# Antibody changes against a Microgenomates HMA domain

The target is an HMA (heavy-metal-associated) domain-containing protein from the Microgenomates group, and the binder is an antibody Fv.

Target sequence: MIKKTYKIKGMHCSSCPMLIEGELEDIGVKSRANYQKQIVEVEIEDERVTDEDIRQAVKRAGYEVEI

Starting design: VH: QVQLVQSGAEVKKPGSSVKVSCKASGGNFSESLIGWVRQAPGQGLEWVGSVLVVFRLTNYARKFQGRVTITADKSSNIAYMELTSLRFEDTAVYYCARPQDEEDDWGYQRGPGAMAVWGQGTTVTVSS VL: QSALTQPPSASGSPGQSVTISCTGTYNDIRSSDYVSWYQQHAGKVPKLMIFEVNKRPSGVPDRFSGSKSGNTASLTVSGLQAEDEADYYCSSFSLKTRLMVFGGGTKLTVL

The predicted pose of the binder on its target:
């Protein structure tokens, strides 16, 4: 199991985390997003899950990962 | 300190519609999830659907798809559930519910689907 | 589609412990931490007792506890009291769909 933190661009309300967390759950990734810090912490159990998979999930929620 | 107050009991004929209101006081209505749960006499709790108010995002349980519409008015802090083509088996108490606004020590939302606040319920009776 | 199976009834004597199970049909419980338990006394609205598997809202006594193992969640009521006699419902919540599924309920009788 790998833990990572990604910086997120575009969260503007306390409900934004649920959308991000929902898309990550859909690809088997447990996560917690923090609106005030503009981050998401993820737990990756499946080594097949890549940074690009994470970025695409965040993008489907309507947000972007910052590099 | 968050409260949900629902509209009064309704008696309806089969084939008609009902619209139940749920007025929120306290808390952050615009950034909450408002869920609707029903309970037929002597039966268990059944999820109807929800609205994530700020985005107006709705999802309905498959059983109600096509007959239910859930809306919210941010200016009045009222959510609504409308159920159409009423049947006898739609006789139930209808509740609105929402999570509490609570964050952990890291600022993460706790219990996003944990319905901590419930309205008093609205009895809808469908009879001819 | 998803259903949560609970025993229809449970019982215990004052001071004992009772455990109520909640088993998912698919991976509803195994794959999600958004499991809650609700208490409902006759004629009353449901009350949240446990959320996120094992967390208690403020004001819920610590004799109510939750856990999960595999695809089964459990509510344990220790030090059973007469006022614990009620119906108990488990639920799971999907973050993506924002849909909730309830168990069928367990009537807890205090002997």
């Amino acid at each position: 199991m790998i833990k990572k933190t990604y910086k997120i661009k575009g969260m503007h309300c306390s409900s934004c985390p649920m959308l991000i967390e929902g898309e990550l759950e859909d690809i088997g990734v447990k996560s917690r997003a923090n609106y005030q810090k503009q981050i998401v912490e993820v737990e990756i159990e499946d080594e097949r899950v890549t940074d690009e998979d994470i970025r695409q999930a965040v993008k489907r929620a309507g947000y972007e990962v910052e590099i | 300190q968050v409260q949900l107050v629902q509209s009064g009991a309704e008696v309806k004929k089969p084939g008609s519609s009902v619209k139940v209101s749920c007025k929120a006081s306290g808390g952050n209505f615009s950034e909450s999830l408002i869920g609707w749960v029903r309970q037929a006499p002597g039966q268990g709790l059944e999820w109807v659907g929800s609205v994530l108010v700020v985005f107006r995002l709705t999802n309905y349980a498959r059983k109600f798809q096509g007959r239910v519409t859930i809306t919210a008015d941010k200016s009045s802090n009222i959510a609504y559930m409308e159920l159409t083509s009423l049947r006898f088996e739609d006789t139930a108490v209808y509740y609105c519910a929402r999570p509490q606004d609570e964050e952990d020590d890291w600022g993460y939302q706790r219990g996003p689907g944990a319905m901590a606040v419930w309205g008093q319920g609205t009895t809808v009776t469908v009879s001819s | 589609q998803s259903a949560l199976t609970q025993p229809p009834s449970a019982s215990g004597s004052p001071g004992q412990s009772v455990t109520i199970s909640c088993t998912g049909t698919y991976n509803d419980i195994r794959s999600s931490d958004y499991v809650s338990w609700y208490q409902q006394h006759a004629g009353k609205v449901p009350k949240l007792m446990i959320f996120e598997v094992n967390k208690r809202p403020s004001g819920v006594p610590d004799r109510f506890s939750g856990s999960k193992s595999g695809n089964t969640a459990s509510l344990t009521v220790s030090g059973l009291q007469a006022e614990d006699e009620a119906d108990y419902y488990c639920s799971s919540f999907s973050l993506k769909t924002r849909l909730m599924v309830f168990g069928g309920g367990t009537k807890l009788t205090v002997l």

The site spans a helix running from about S15 to D26, the loop before it and a neighboring strand. The helix offers nonpolar M18 and L19 followed by acidic side chains, while the strand carries basic K30 and R32.

Antibody residues take the prefix H: (heavy) or L: (light), and target residues have none. Numbering is sequential along each chain. All structures and binding effects here are computed, not measured, and may be mistaken.

## 1. H:G107E

H:G107, in CDR-H3, only grazes N34. Under H:G107E, interaction with the target is predicted to be disfavored, so the starting sequence remains the working design.

The glutamate finds no lasting partner, although H:Q109 gains hydrogen bonds to the backbone of A33 and Y35. The loop may need glycine's flexibility, or the added charge may be poorly accommodated.

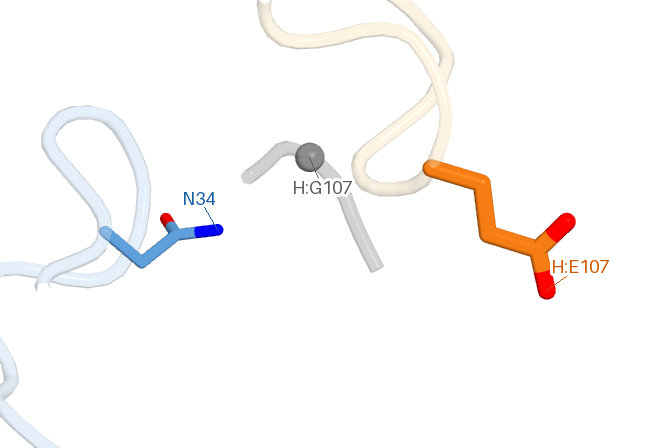
H:G107E near N34, with the old side chain in gray, the new one in orange and target residues in blue. Throughout, dashed lines are the polar contacts of just the one model drawn; the text counts only contacts that most of the models share.

## 2. H:Y108M

H:Y108, also in CDR-H3, rests against N34 and hydrogen-bonds to E41. The prediction for H:Y108M is unfavorable, and the change is dropped.

Methionine holds no consistent contact with the target. It has neither tyrosine's flat ring nor its hydroxyl, which probably explains the loss of both interactions.

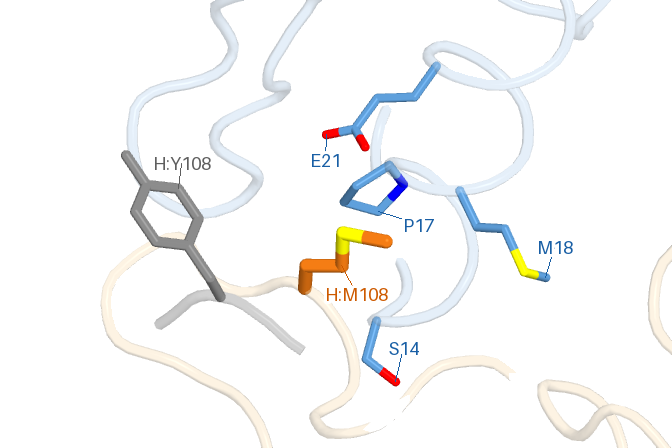
H:Y108M with S14, P17, M18 and E21, the old binder laid onto the new pose.

## 3. L:K96H

L:K96, in CDR-L3, lies against G22 and D26 and forms salt bridges with E23 and D26. Put simply, L:K96H is expected to leave the binder sticking about as tightly as before. Lysine stays.

Histidine still touches G22 and D26, hydrogen-bonds to the G22 backbone, and bonds to E25 through its own backbone. These polar contacts may offset the lost salt bridges.

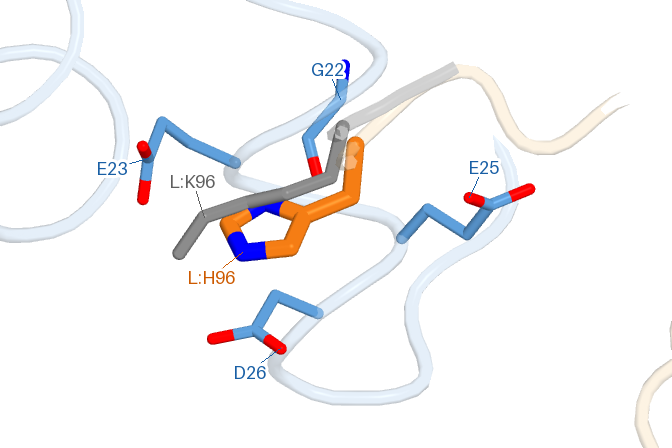
L:K96H with G22, E23, E25 and D26.

## 4. H:L57I and L:K96H

This mutant pairs a change at H:L57, a CDR-H2 residue that brushes L19, with replacement of the lysine bridging E23 and D26. With both changes, the modelled interaction is disfavored, and neither is kept.

Isoleucine remains marginal to L19. Histidine hydrogen-bonds to D26 and, through its backbone, to E25, while L:L95 loses its packing against E25. Since L:K96H alone is roughly neutral, suspicion falls on H:L57I or the combination.

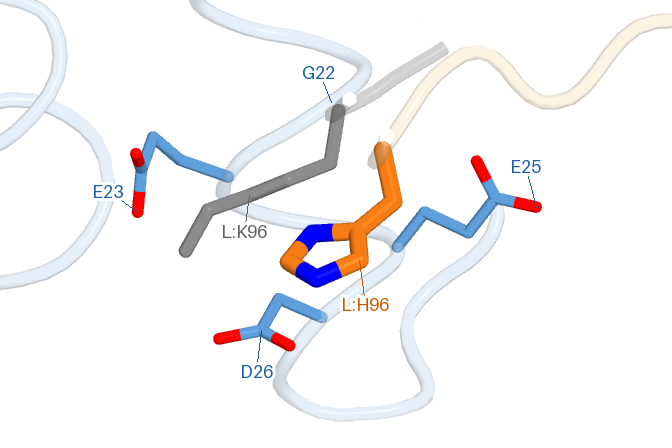
L:K96H in the double mutant, with G22, E23, E25 and D26.

## 5. H:V54H

H:V54, in CDR-H2, has only glancing contact with C13 and S15. H:V54H is computed to be favorable, and this mutant becomes the working design.

Histidine settles against C13. Nearby, H:E31 gains hydrogen bonds to the side chain and backbone of S15, and H:L52 picks up M18. The larger, polar ring probably fills space that valine leaves open and helps seat its neighbors at the start of the helix.

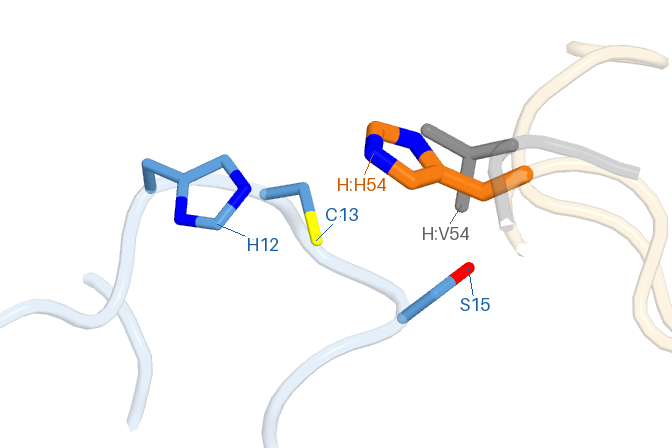
H:V54H with H12, C13 and S15.

## 6. H:L57I

H:L57, still at the fringe of L19, now changes alone. H:L57I is predicted to make the binder hold the target much less tightly, so leucine is retained.

Isoleucine touches L19 just as lightly, and H:E31 even gains a hydrogen bond to the S14 backbone. The contacts do not explain the penalty. Branching next to the backbone may disturb the shape of CDR-H2.

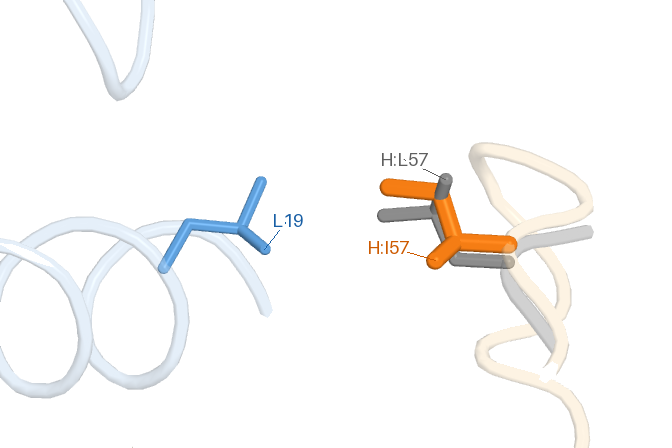
H:L57I beside L19.

## 7. H:Y108R

In the working design, H:Y108 lies against the strand at R32 and N34. Under H:Y108R, binding is expected to suffer, and tyrosine stays.

Arginine touches R32 and forms a salt bridge with E21, while H:W106 gains a hydrogen bond to the R32 backbone and L:K96 gains packing against D26. However, H:L52 loses M18, L:L95 loses its backbone bond to E25, and L:K96 loses packing against E23. The new bridge seems to cost fit along the helix. Neither flexible replacement, methionine or arginine, matches the aromatic ring.

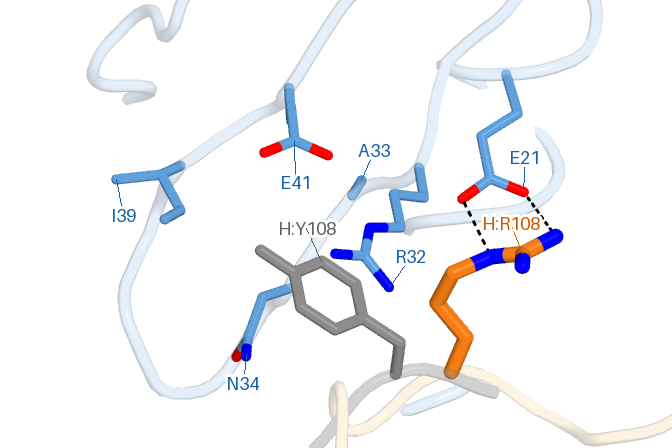
H:Y108R with E21, R32, A33, N34, I39 and E41.

## 8. H:F55P

H:F55, in CDR-H2, covers C13, S15 and L19. The prediction for H:F55P is strongly unfavorable, and the mutant is set aside.

Proline makes no stable contact. H:L52 gains S15, but H:E31 loses hydrogen bonds to that serine and L:L95 loses its backbone bond to E25. Removing a broad nonpolar surface and constraining the loop backbone could both contribute.

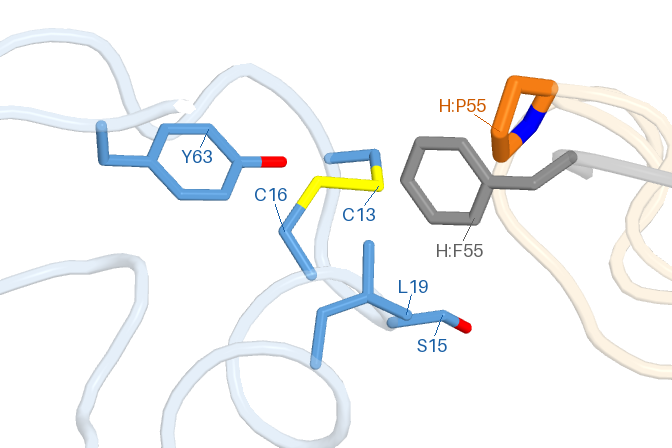
H:F55P with C13, S15, C16, L19 and Y63.

## 9. H:E103D and L:R98E

H:E103, in CDR-H3, has no regular partner on the target, while L:R98, in CDR-L3, leans on M18. Together, the changes are predicted to weaken binding greatly, and both are discarded.

The mutant cannot be placed reliably on the target, so its contacts are unknown. Reversing a charge near an acidic helix is a plausible cause, but the shortened H:103 side chain cannot be ruled out.

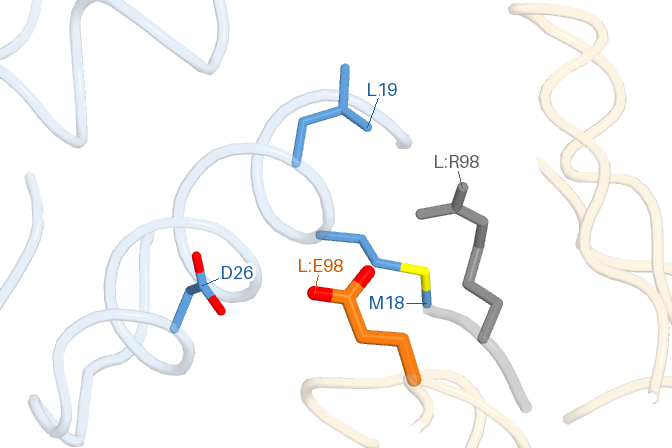
L:R98E with M18, L19 and D26, the mutant laid onto the earlier design's pose.

## 10. H:R56D and L:L95P

H:R56, in CDR-H2, makes no sustained target contact. L:L95, in CDR-L3, sits against E21 and E25, with a backbone hydrogen bond to E25. With this pair, the computed interaction is favored, and both changes enter the working design.

Aspartate likewise stays off the target. Proline, lacking a backbone NH, gives up the hydrogen bond but nestles against E21, G22 and E25. L:Y34 gains a hydrogen bond to the S31 backbone, L:E52 forms a salt bridge with R32, and L:F93 reaches M18, although L:K96 loses packing against E23. A stiffer CDR-L3 may seat the light chain better, but this mutant cannot divide the credit between the changes.

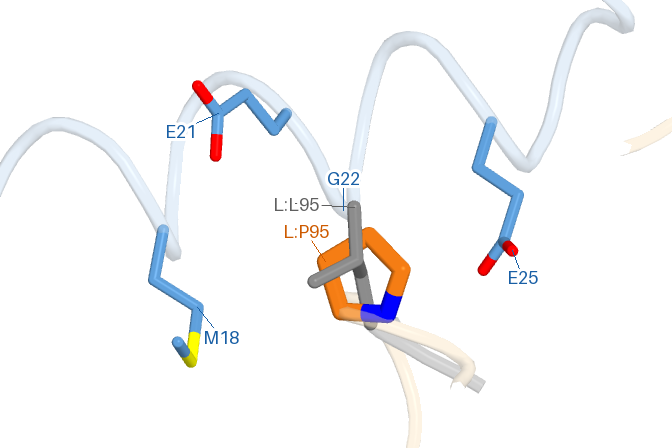
L:L95P with M18, E21, G22 and E25.

## 11. L:P95V

L:P95 meets the helix at E21, G22 and E25. L:P95V is unfavorable in the prediction, so proline remains.

Valine touches the same residues and restores the backbone hydrogen bond to E25, yet L:F93 loses M18. That contact is absent with leucine too, suggesting that proline's effect on loop shape matters more than the hydrogen bond.

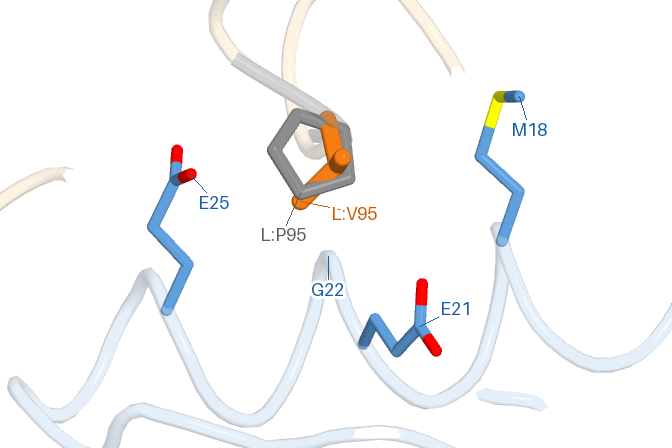
L:P95V with M18, E21, G22 and E25.

## 12. H:L52V

H:L52, in CDR-H2, rests on M18. In short, H:L52V is expected to loosen the binder's hold considerably, and it is not kept.

Valine still reaches M18, but H:E31 loses hydrogen bonds to S15 and H:H54 loses its contact there. The shorter side chain, branched close to the backbone, may shift how the neighboring residues meet the helix.

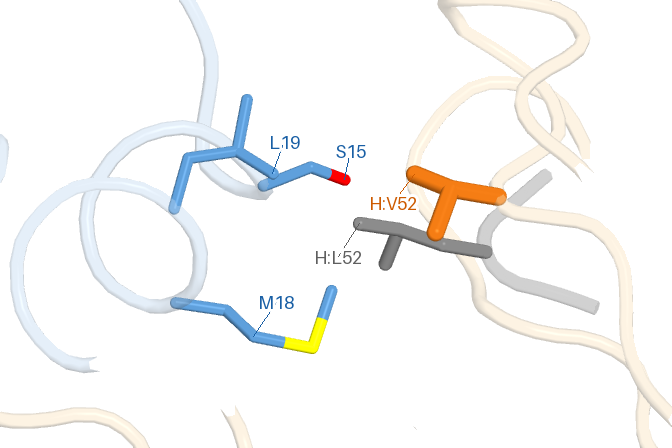
H:L52V with S15, M18 and L19.

## 13. L:Y34N

L:Y34, in CDR-L1, hydrogen-bonds to the backbone of S31. Under L:Y34N, the predicted interaction is favored, and this mutant becomes the working design.

Asparagine hydrogen-bonds to R32 instead. H:F55 gains C16 and H:R110 gains P17, while L:P95 loses contact with G22 and E25. The compact amide can accept a hydrogen bond from arginine, and its smaller size may let the heavy chain settle closer to the helix.

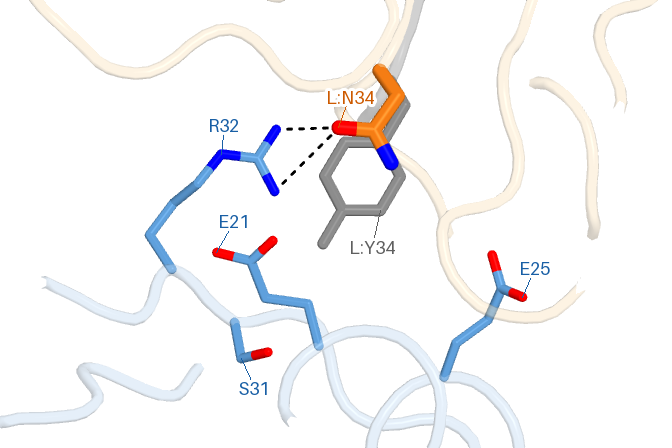
L:Y34N with E21, E25, S31 and R32.

## 14. L:S31V

L:S31, in CDR-L1, skims K30. L:S31V has essentially no computed effect, and serine stays.

Valine is just as peripheral to K30. The position probably lies too far out for a small nonpolar side chain to bury useful surface.

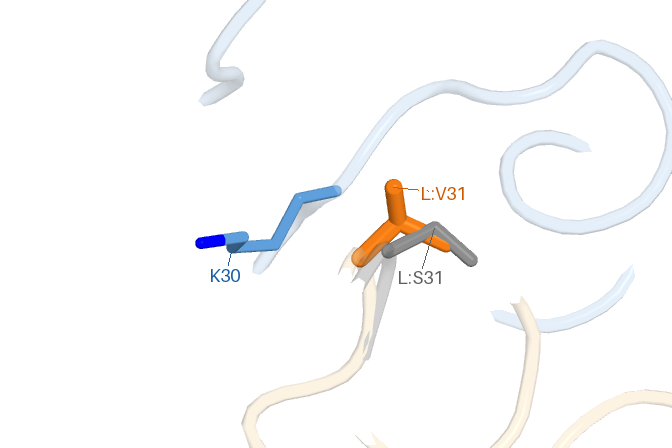
L:S31V beside K30.

## 15. H:E31L and H:L52M

H:E31, in CDR-H1, is hydrogen-bonded to both the side chain and backbone of S15, and H:L52 touches S15 and M18. The two changes together are expected to make the binder stick far less tightly, and neither is carried forward.

No trustworthy binding pose emerges. Leucine cannot make glutamate's side-chain hydrogen bonds, and methionine alters the shape of a sensitive position. Either or both could be responsible.

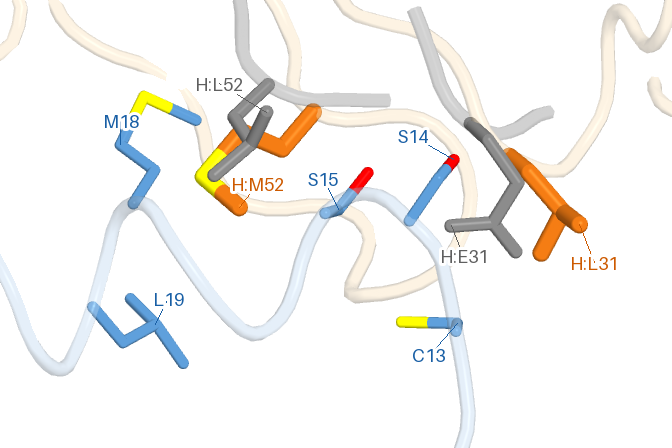
H:E31L and H:L52M with C13, S14, S15, M18 and L19.

## 16. H:R110P and H:P112Y

In CDR-H3, H:R110 lies against P17 and forms a salt bridge with E21, while H:P112 touches R32. Under these changes, the modelled interaction is heavily disfavored, and the working design stands.

The new proline has no persistent contact. Tyrosine lies across P17, M18 and E21, hydrogen-bonding to E21 and to the backbone of P17 and M18, and H:W106 gains R32, N34 and I39. Against this, the salt bridge disappears, H:H54 loses S15, and L:N34 loses its bond to R32. Moving a proline probably reshapes the loop at a cost the new contacts cannot repay, though neither change is tested alone.

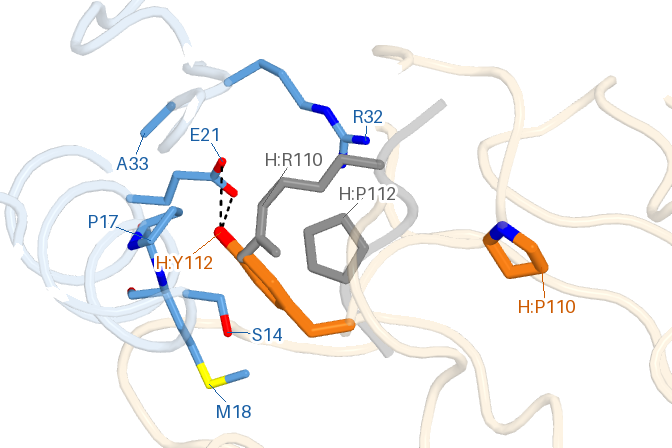
H:R110P and H:P112Y with S14, P17, M18, E21, R32 and A33.

## 17. H:L52T

H:L52 spans S15 and M18 in the working design. The prediction for H:L52T is very unfavorable, so leucine is kept.

Threonine keeps no dependable contact, and H:R110 loses P17. Nonpolar valine also fares badly here, so polarity alone is an unlikely explanation. Both replacements are short and branch next to the backbone, which points to a need for leucine's reach and shape.

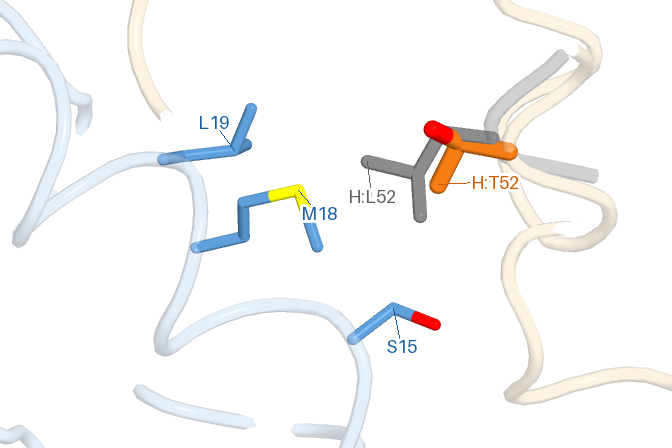
H:L52T with S15, M18 and L19.

## The resulting design

The best design overall is mutant 13, which carries H:V54H, H:R56D, L:L95P and L:Y34N. It is predicted to bind far better than the starting design, and its interface is modelled with confidence.

Final design: VH: QVQLVQSGAEVKKPGSSVKVSCKASGGNFSESLIGWVRQAPGQGLEWVGSVLVHFDLTNYARKFQGRVTITADKSSNIAYMELTSLRFEDTAVYYCARPQDEEDDWGYQRGPGAMAVWGQGTTVTVSS VL: QSALTQPPSASGSPGQSVTISCTGTYNDIRSSDNVSWYQQHAGKVPKLMIFEVNKRPSGVPDRFSGSKSGNTASLTVSGLQAEDEADYYCSSFSPKTRLMVFGGGTKLTVL

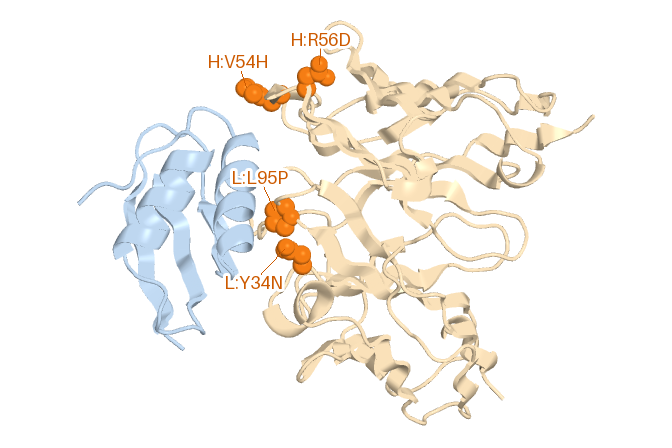
The whole final complex, with the target in pale blue, the binder in pale orange and side chains that differ from the start as orange spheres.

## What this target wants from a binder

Around C13 through L19, the predictions favor close packing beside polar contacts: histidine at H:54, an aromatic ring at H:55, leucine at H:52, and glutamate at H:31 to hydrogen-bond with S15. L:F93 and L:R98 help cover M18.

Along the acidic part of the helix, the favored design places H:R110 against E21, L:S94 in a hydrogen bond with E25, and L:K96 against E23 and D26, where histidine does about as well on its own. Proline is preferred to valine at L:95. The basic strand meets acidic or small polar groups, with L:D33 at K30 and both L:E52 and L:N34 at R32. Like charges remain close between L:D33 and E43 and between framework L:K68 and K30, and changes there are untested.

The predictions argue against short, branched residues at H:52, proline at H:55, isoleucine at H:57, glutamate at H:107, and methionine or arginine at H:108. They also disfavor the paired changes H:E103D with L:R98E, H:E31L with H:L52M, and H:R110P with H:P112Y. Throughout, they favor changes that also improve the fit of neighboring residues over those that add a contact at the expense of existing ones.